# Minibinder mutations against interleukin-1 receptor type 2-like

The target is interleukin-1 receptor type 2-like from Euacanthomorphacea.

Target sequence: MKLTRVFTALGSFCFLLSPASTGSQEESPEIIGPDRIQLKARPGKRLVLHCKAYPKCEDDQTLIYWLVNGSFPEDTFTNGRVAETKESTSEGGTILQRSLVLKNVTSEDLRSTFICVVTNPVGIAQKHITLKATIRKRLTERHCSNKV

Starting binder: MSLEEMERLLEAALQQAIDMTAELRAYHRYLMRMGPYEPAEKAFRLGEDWSERAGMFAEILAEVREEMQ

Predicted structure:
């Protein structure tokens, strides 16, 4: 048997099938919005981080999940303070989404990177979120308005 | 395309498939360890798809390397 013939056929098969799909293309997933953002957050308040993506492949082959500093949220925060919602679809199944809920923002969260990962058979997409503390401007007024 | 170019492309594709397999197997193990918060079937299936692809690339790469000798 000529191994060159088998090899050439396999190589041609992979080349032809990948670029010559029937006008319906499978691609790496696409996360909606910028891939790096910084959000304002108030310490001690609830915060929900959103991740929405076009799966760009056939049904049921796409995963969406969250990491915190490269680790799974439940491994980092064992008390349930930081937890994923269930994945869901919207707009007739064309958008996959999953959120991460911080019940209350801590100083550790302000030093963390929250990463949404979306994976399909073609590739991977990631969204990186960092937080910046928001401080209310009314501290001076509260101090000065200490009246009856 | 030359055998050397084909070898290079197959090496890259094989490495990507190995990395994807490892990541998806880690996520599957995590989901199984936490008790099914979400069904782990999708992570397992996707990891096995990438593993099968890695095996295919490794076999073709071995044939290319044999032809180069």
């Amino acid at each position: 048997m000529k191994l060159t013939r088998v090899f050439t056929a396999l190589g041609s098969f992979c080349f032809l099938l990948s670029p010559a799909s029937t006008g319906s293309q499978e691609e790496s997933p696409e996360i909606i919005g910028p891939d790096r953002i910084q959000l304002k957050a108030r310490p001690g308040k609830r915060l929900v981080l959103h991740c929405k993506a076009y799966p760009k492949c056939e049904d049921d082959q796409t995963l969406i999940y969250w990491l915190v500093n490269g680790s799974f949220p439940e491994d980092t925060f064992t008390n349930g303070r930081v937890a994923e919602t269930k994945e869901s679809t919207s707009e007739g199944g064309t958008i996959l989404q999953r959120s991460l809920v911080l019940k209350n923002v801590t100083s550790e969260d302000l030093r963390s990177t929250f990463i949404c990962v979306v994976t399909n058979p073609v590739g991977i997409a990631q969204k990186h979120i960092t937080l910046k503390a928001t401080i209310r401007k009314r501290l001076t007024e509260r101090h000065c308005s200490n009246k009856v | 395309m030359s055998l050397e170019e084909m070898e290079r492309l197959l090496e890259a594709a094989l490495q990507q498939a190995i990395d994807m397999t490892a990541e998806l197997r880690a996520y599957h193990r995590y989901l199984m360890r936490m008790g099914p918060y979400e069904p782990a079937e999708k992570a397992f299936r996707l990891g096995e798809d990438w593993s099968e692809r890695a095996g295919m690339f490794a076999e073709i790469l071995a044939e290319v390397r044999e032809e180069m000798q």

All structures and binding outcomes here are computed predictions, not measurements.

## Y27L

Y27L, in the binder's first helix, performs about like the starting design in silico. Tyrosine lies against target L63, Y65 and F72 and hydrogen bonds to R98, while leucine makes no consistent contact. The binder also docks differently, so the tie says little about tyrosine's value in the original pose. Y27 stays.

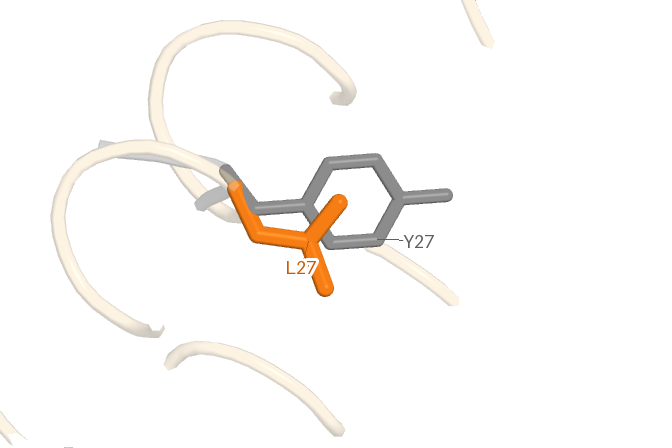
Y27L, with the old binder laid onto the new pose: old side chains are gray, new ones orange and target residues blue, though none is near enough to draw here. The close-ups each come from a single predicted structure, whose polar contacts are dashed; some don't hold up in repeat predictions, and the text doesn't count them.

## L46T

With L46T, in the second helix, the modelled interface deteriorates. Leucine rests on target L63, N120 and P121. The shorter, polar threonine may cover this patch poorly, but its pose is too uncertain to tell. L46 stays.

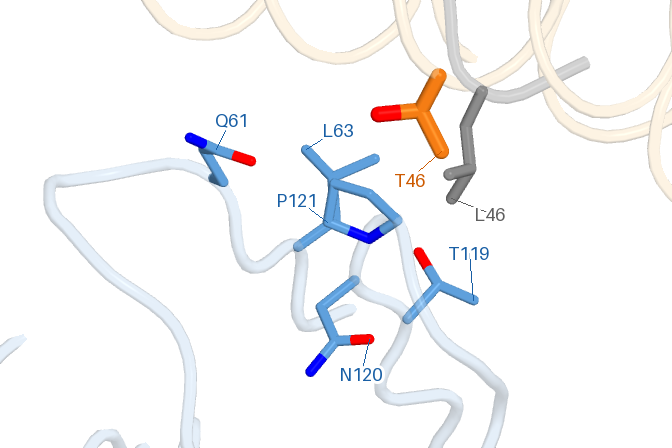
L46T beside target Q61, L63, T119, N120 and P121.

## Y30E

Y30E, in the first helix, underperforms the starting design by a wide margin in silico. Tyrosine contacts target F72 and E74, hydrogen bonding to the latter, whereas the mutant cannot be placed reliably. Repulsion from target E74 and D75 is a plausible cause. The mutation is dropped.

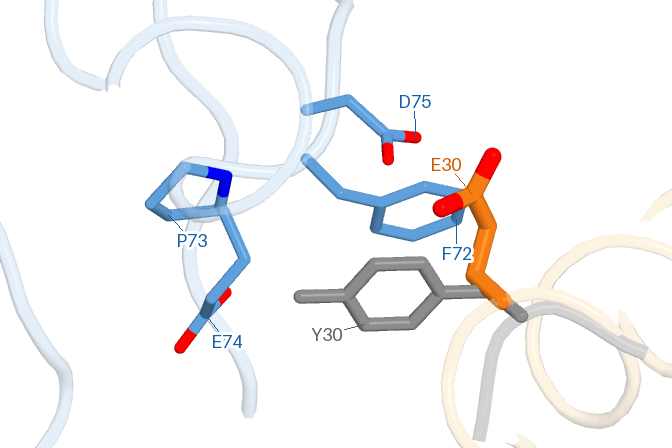
Y30E laid onto the earlier pose, with target F72, P73, E74 and D75.

## P39R

The modelled interface improves with P39R, in the second helix. Proline has no stable contact, but arginine reaches target L63, hydrogen bonds to the I64 backbone and forms a salt bridge with E87. Elsewhere, binder E23 gains packing and a hydrogen bond with target Y65, and binder L9 meets target F13.

These gains seem to outweigh the nearby positive charge of target R98 and a lost hydrogen bond from binder K42 to the target T62 backbone. This becomes the best design so far.

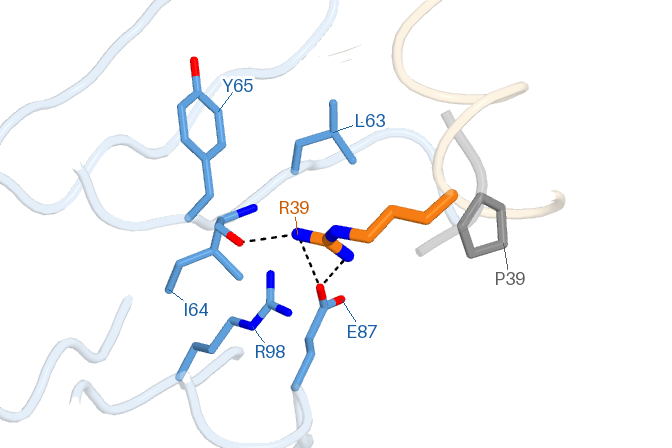
P39R among target L63, I64, Y65, E87 and R98.

## M6Q

M6Q, early in the first helix, underperforms the P39R design in silico. Methionine touches target L10, while glutamine touches target V6 instead. Binder M20 and I60 also lose their respective contacts with target T119 and A9. A polar amide probably suits this hydrophobic target helix less well, and M6 is kept.

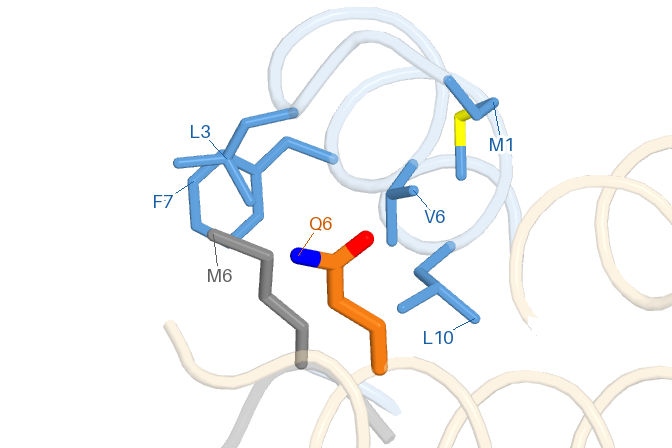
M6Q near target M1, L3, V6, F7 and L10.

## A26W

On making A26W in the first helix, the modelled interface deteriorates. Alanine contacts only target F72, and tryptophan adds L67, G70 and S71. However, binder R53 loses a hydrogen bond to the target V122 backbone, suggesting that the bulky ring shifts the binder's seating. A26 remains.

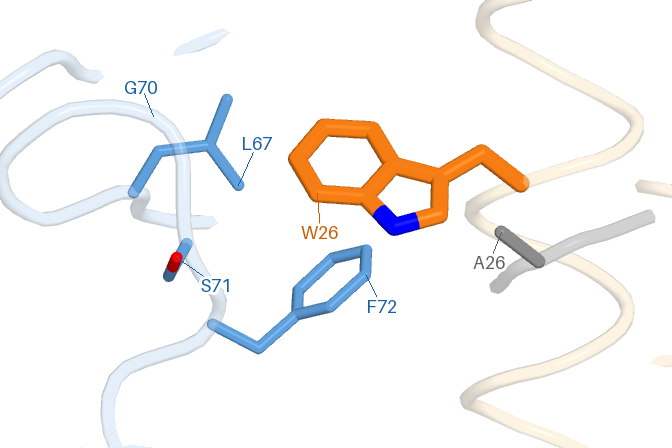
A26W against target L67, G70, S71 and F72.

## E63W

E63W, late in the second helix, leaves the design roughly level with the best so far in silico. Glutamate's salt bridge to target R5 disappears, and tryptophan finds no lasting partner. Binder L9 and I60 also part from target F13 and A9, respectively. The contacts do not explain why these losses are tolerated. E63 is retained.

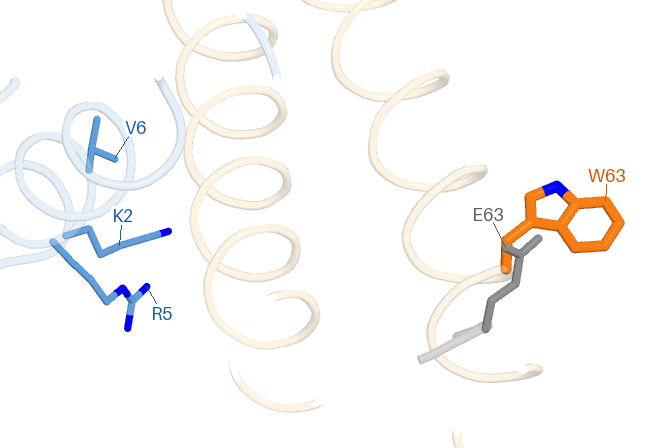
E63W with target K2, R5 and V6.

## M20Q

M20Q, in the first helix, greatly outperforms the best design so far in silico. Glutamine preserves methionine's packing against target T119 and I124 and adds hydrogen bonds to Y65 and T119. Its amide appears to satisfy hydroxyl groups on these strands as methionine cannot.

Binder K42 regains its bond to the target T62 backbone, while binder W50 and M56 meet target T119 and L16, respectively. Hydrogen bonds from binder Y27 to target R98 and from binder R53 to the target P121 backbone are lost. M20Q is carried forward with P39R.

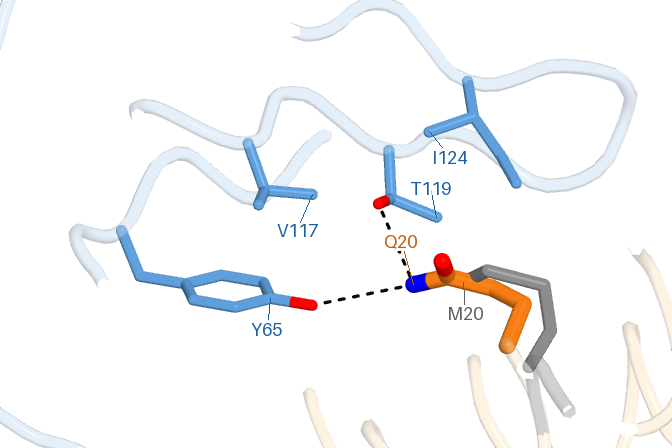
M20Q facing target Y65, V117, T119 and I124.

## Q20A

The modelled interface deteriorates with Q20A. Alanine still touches target I124, but gives up both hydrogen bonds and the packing against target T119. Binder Y27 and R53 recover their earlier bonds without making up the difference, which supports a direct contribution from glutamine. Q20 stays.

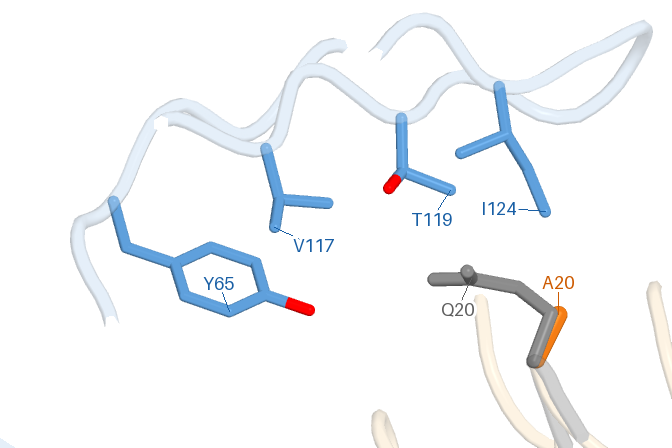
Q20A beside target Y65, V117, T119 and I124.

## Y27R

In silico, Y27R severely underperforms the best design so far. Tyrosine sits on target L63, Y65 and F72, and no dependable pose emerges with arginine. A positive charge may be poorly accommodated on this largely hydrophobic patch near target R98. The mutation is discarded.

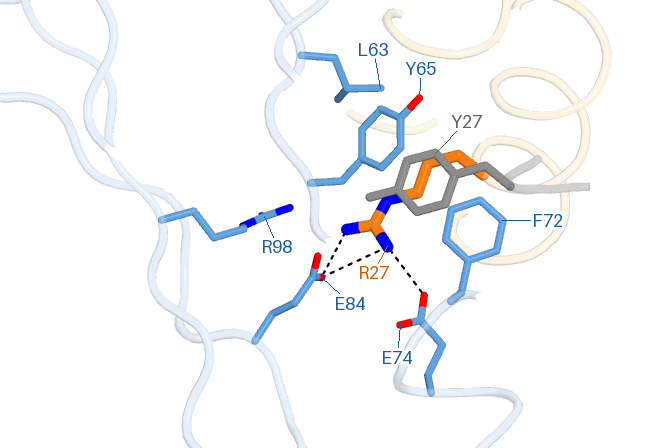
Y27R with target L63, Y65, F72, E74, E84 and R98.

## L10W

L10W, in the first helix, makes little difference to predicted binding. Leucine contacts target F13, while tryptophan also covers S12 and L16 and hydrogen bonds to the A9 backbone. Meanwhile, target T119 loses its contacts with binder Q20, and binder W50 switches from packing against it to hydrogen bonding. Gains and losses may cancel, and L10 is kept.

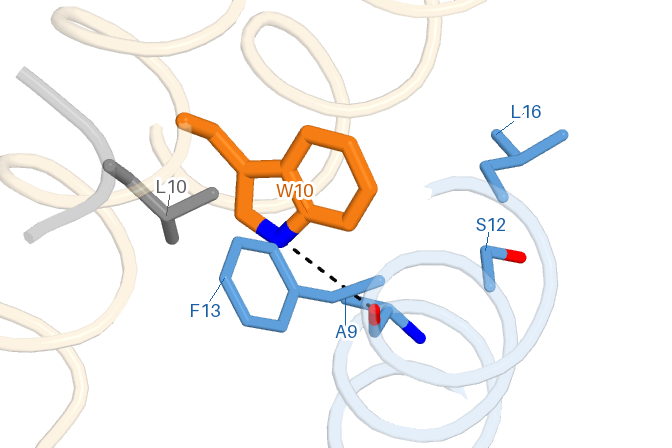
L10W along target A9, S12, F13 and L16.

## E23V

With E23V, in the first helix, the modelled interface deteriorates sharply. Valine still lies against target Y65 but cannot accept its hydrogen bond as glutamate does. That bond seems important, since restored bonds from binder Y27 to target R98 and binder R53 to the target P121 backbone do not compensate. E23 stays.

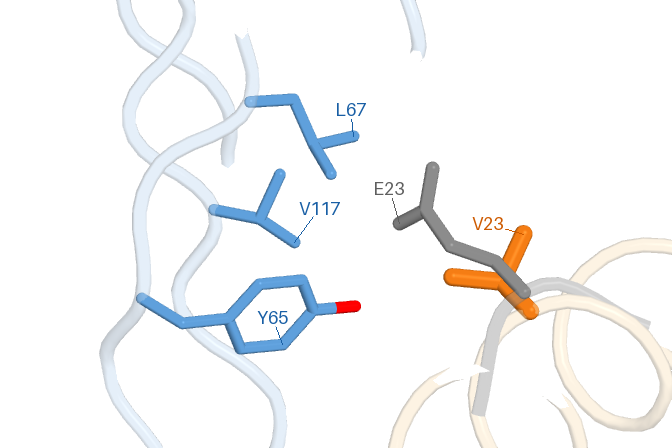
E23V near target Y65, L67 and V117.

## E63K

E63K is on a par with the best design so far in silico. The salt bridge to target R5 gives way to a glancing contact with target A9. Tolerance of this charge reversal suggests that the bridge contributes little. The mutation is not adopted.

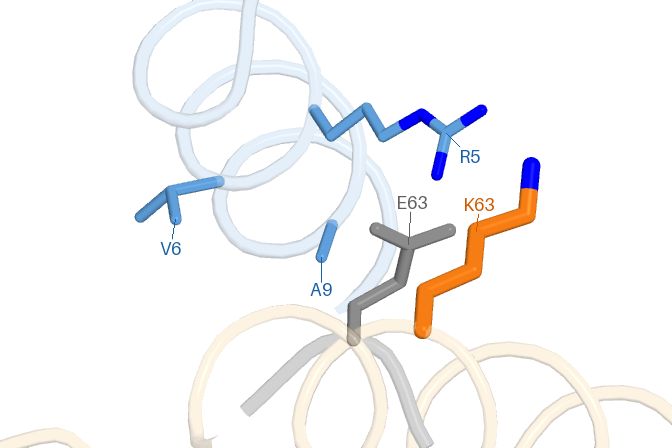
E63K beside target R5, V6 and A9.

## E23Y

E23Y heavily underperforms the best design so far in silico. Tyrosine contacts target L67 in place of Y65, abandoning glutamate's hydrogen bond. Binder Q20 also loses its bond to target Y65 and its packing against T119, and binder Q16 leaves target I124. Although binder R53 regains its bond to the target P121 backbone, the large ring appears to disrupt the local polar network. E23 is retained.

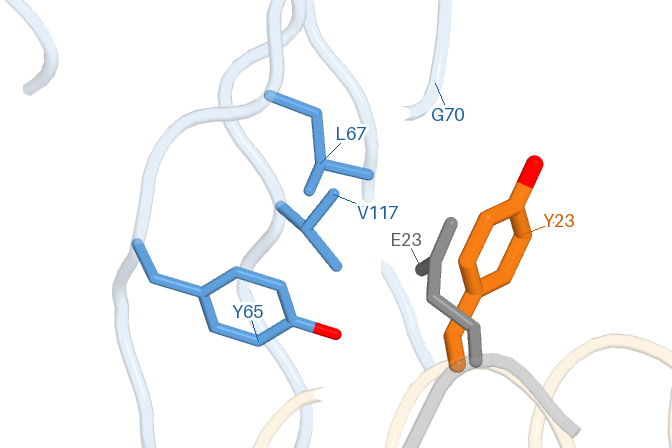
E23Y among target Y65, L67, G70 and V117.

## E63F

Predicted binding holds about steady with E63F. Phenylalanine exchanges the salt bridge to target R5 for hydrophobic contact with target V6, with no evident net benefit. E63 remains.

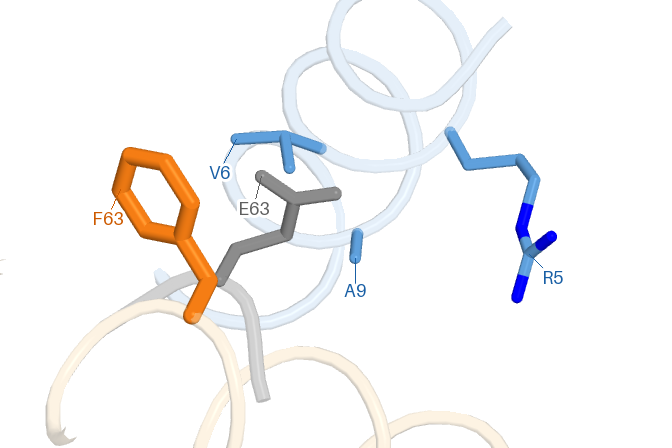
E63F with target R5, V6 and A9.

## Y30V

Y30V outperforms the best design so far in silico. Valine keeps the packing against target F72 and E74, while shedding tyrosine's hydrogen bond to E74 and contact with D75. New contacts join binder R39, F57 and I60 to target R98, L17 and L16, respectively. The compact, uncharged side chain may let the second helix settle closer. The mutation is kept.

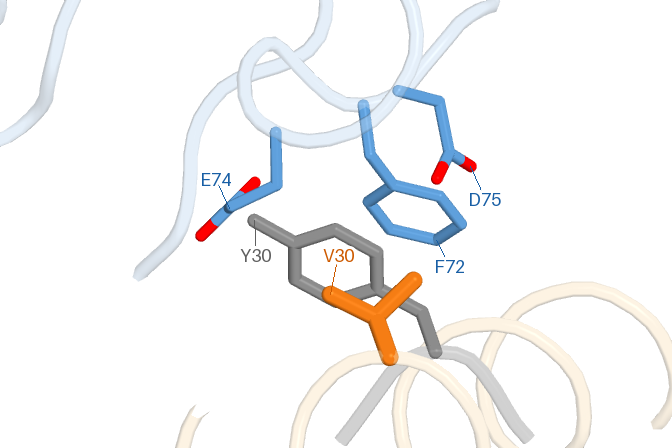
Y30V against target F72, E74 and D75.

## M20Q+Y30V+P39R

The best design overall is M20Q+Y30V+P39R, which far outperforms the starting binder in silico and has a confidently predicted interface.

Final binder: MSLEEMERLLEAALQQAIDQTAELRAYHRVLMRMGPYERAEKAFRLGEDWSERAGMFAEILAEVREEMQ

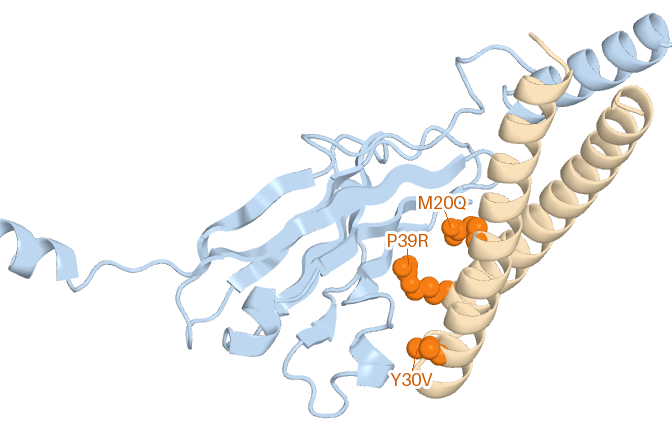
The final complex, with the target pale blue, the binder pale orange and the M20Q+Y30V+P39R side chains as orange spheres.

The predictions favor hydrogen bonding partners for target Y65 at binder positions 20 and 23. Glutamine and glutamate both supply these in the final model, although Q20 no longer bonds to target T119. Arginine is favored at binder position 39, where it reaches target E87 and the I64 backbone.

Around these polar contacts, the predictions favor compact, nonpolar residues at binder positions 26 and 30 beside target F72, leucine at 46 against target L63 and P121, and methionine at 6 against the target's N-terminal helix. Binder Y27 covers target L63, Y65 and F72, though leucine does about as well in another pose. Binder position 63 tolerates aromatic residues and either charge.

The binder choices to avoid, by these predictions, are glutamate at 30, arginine at 27, valine or tyrosine at 23, alanine at 20, tryptophan at 26, and the polar replacements tried at 6 and 46. A bulkier side chain that touches more of the target does not by itself improve the modelled interface.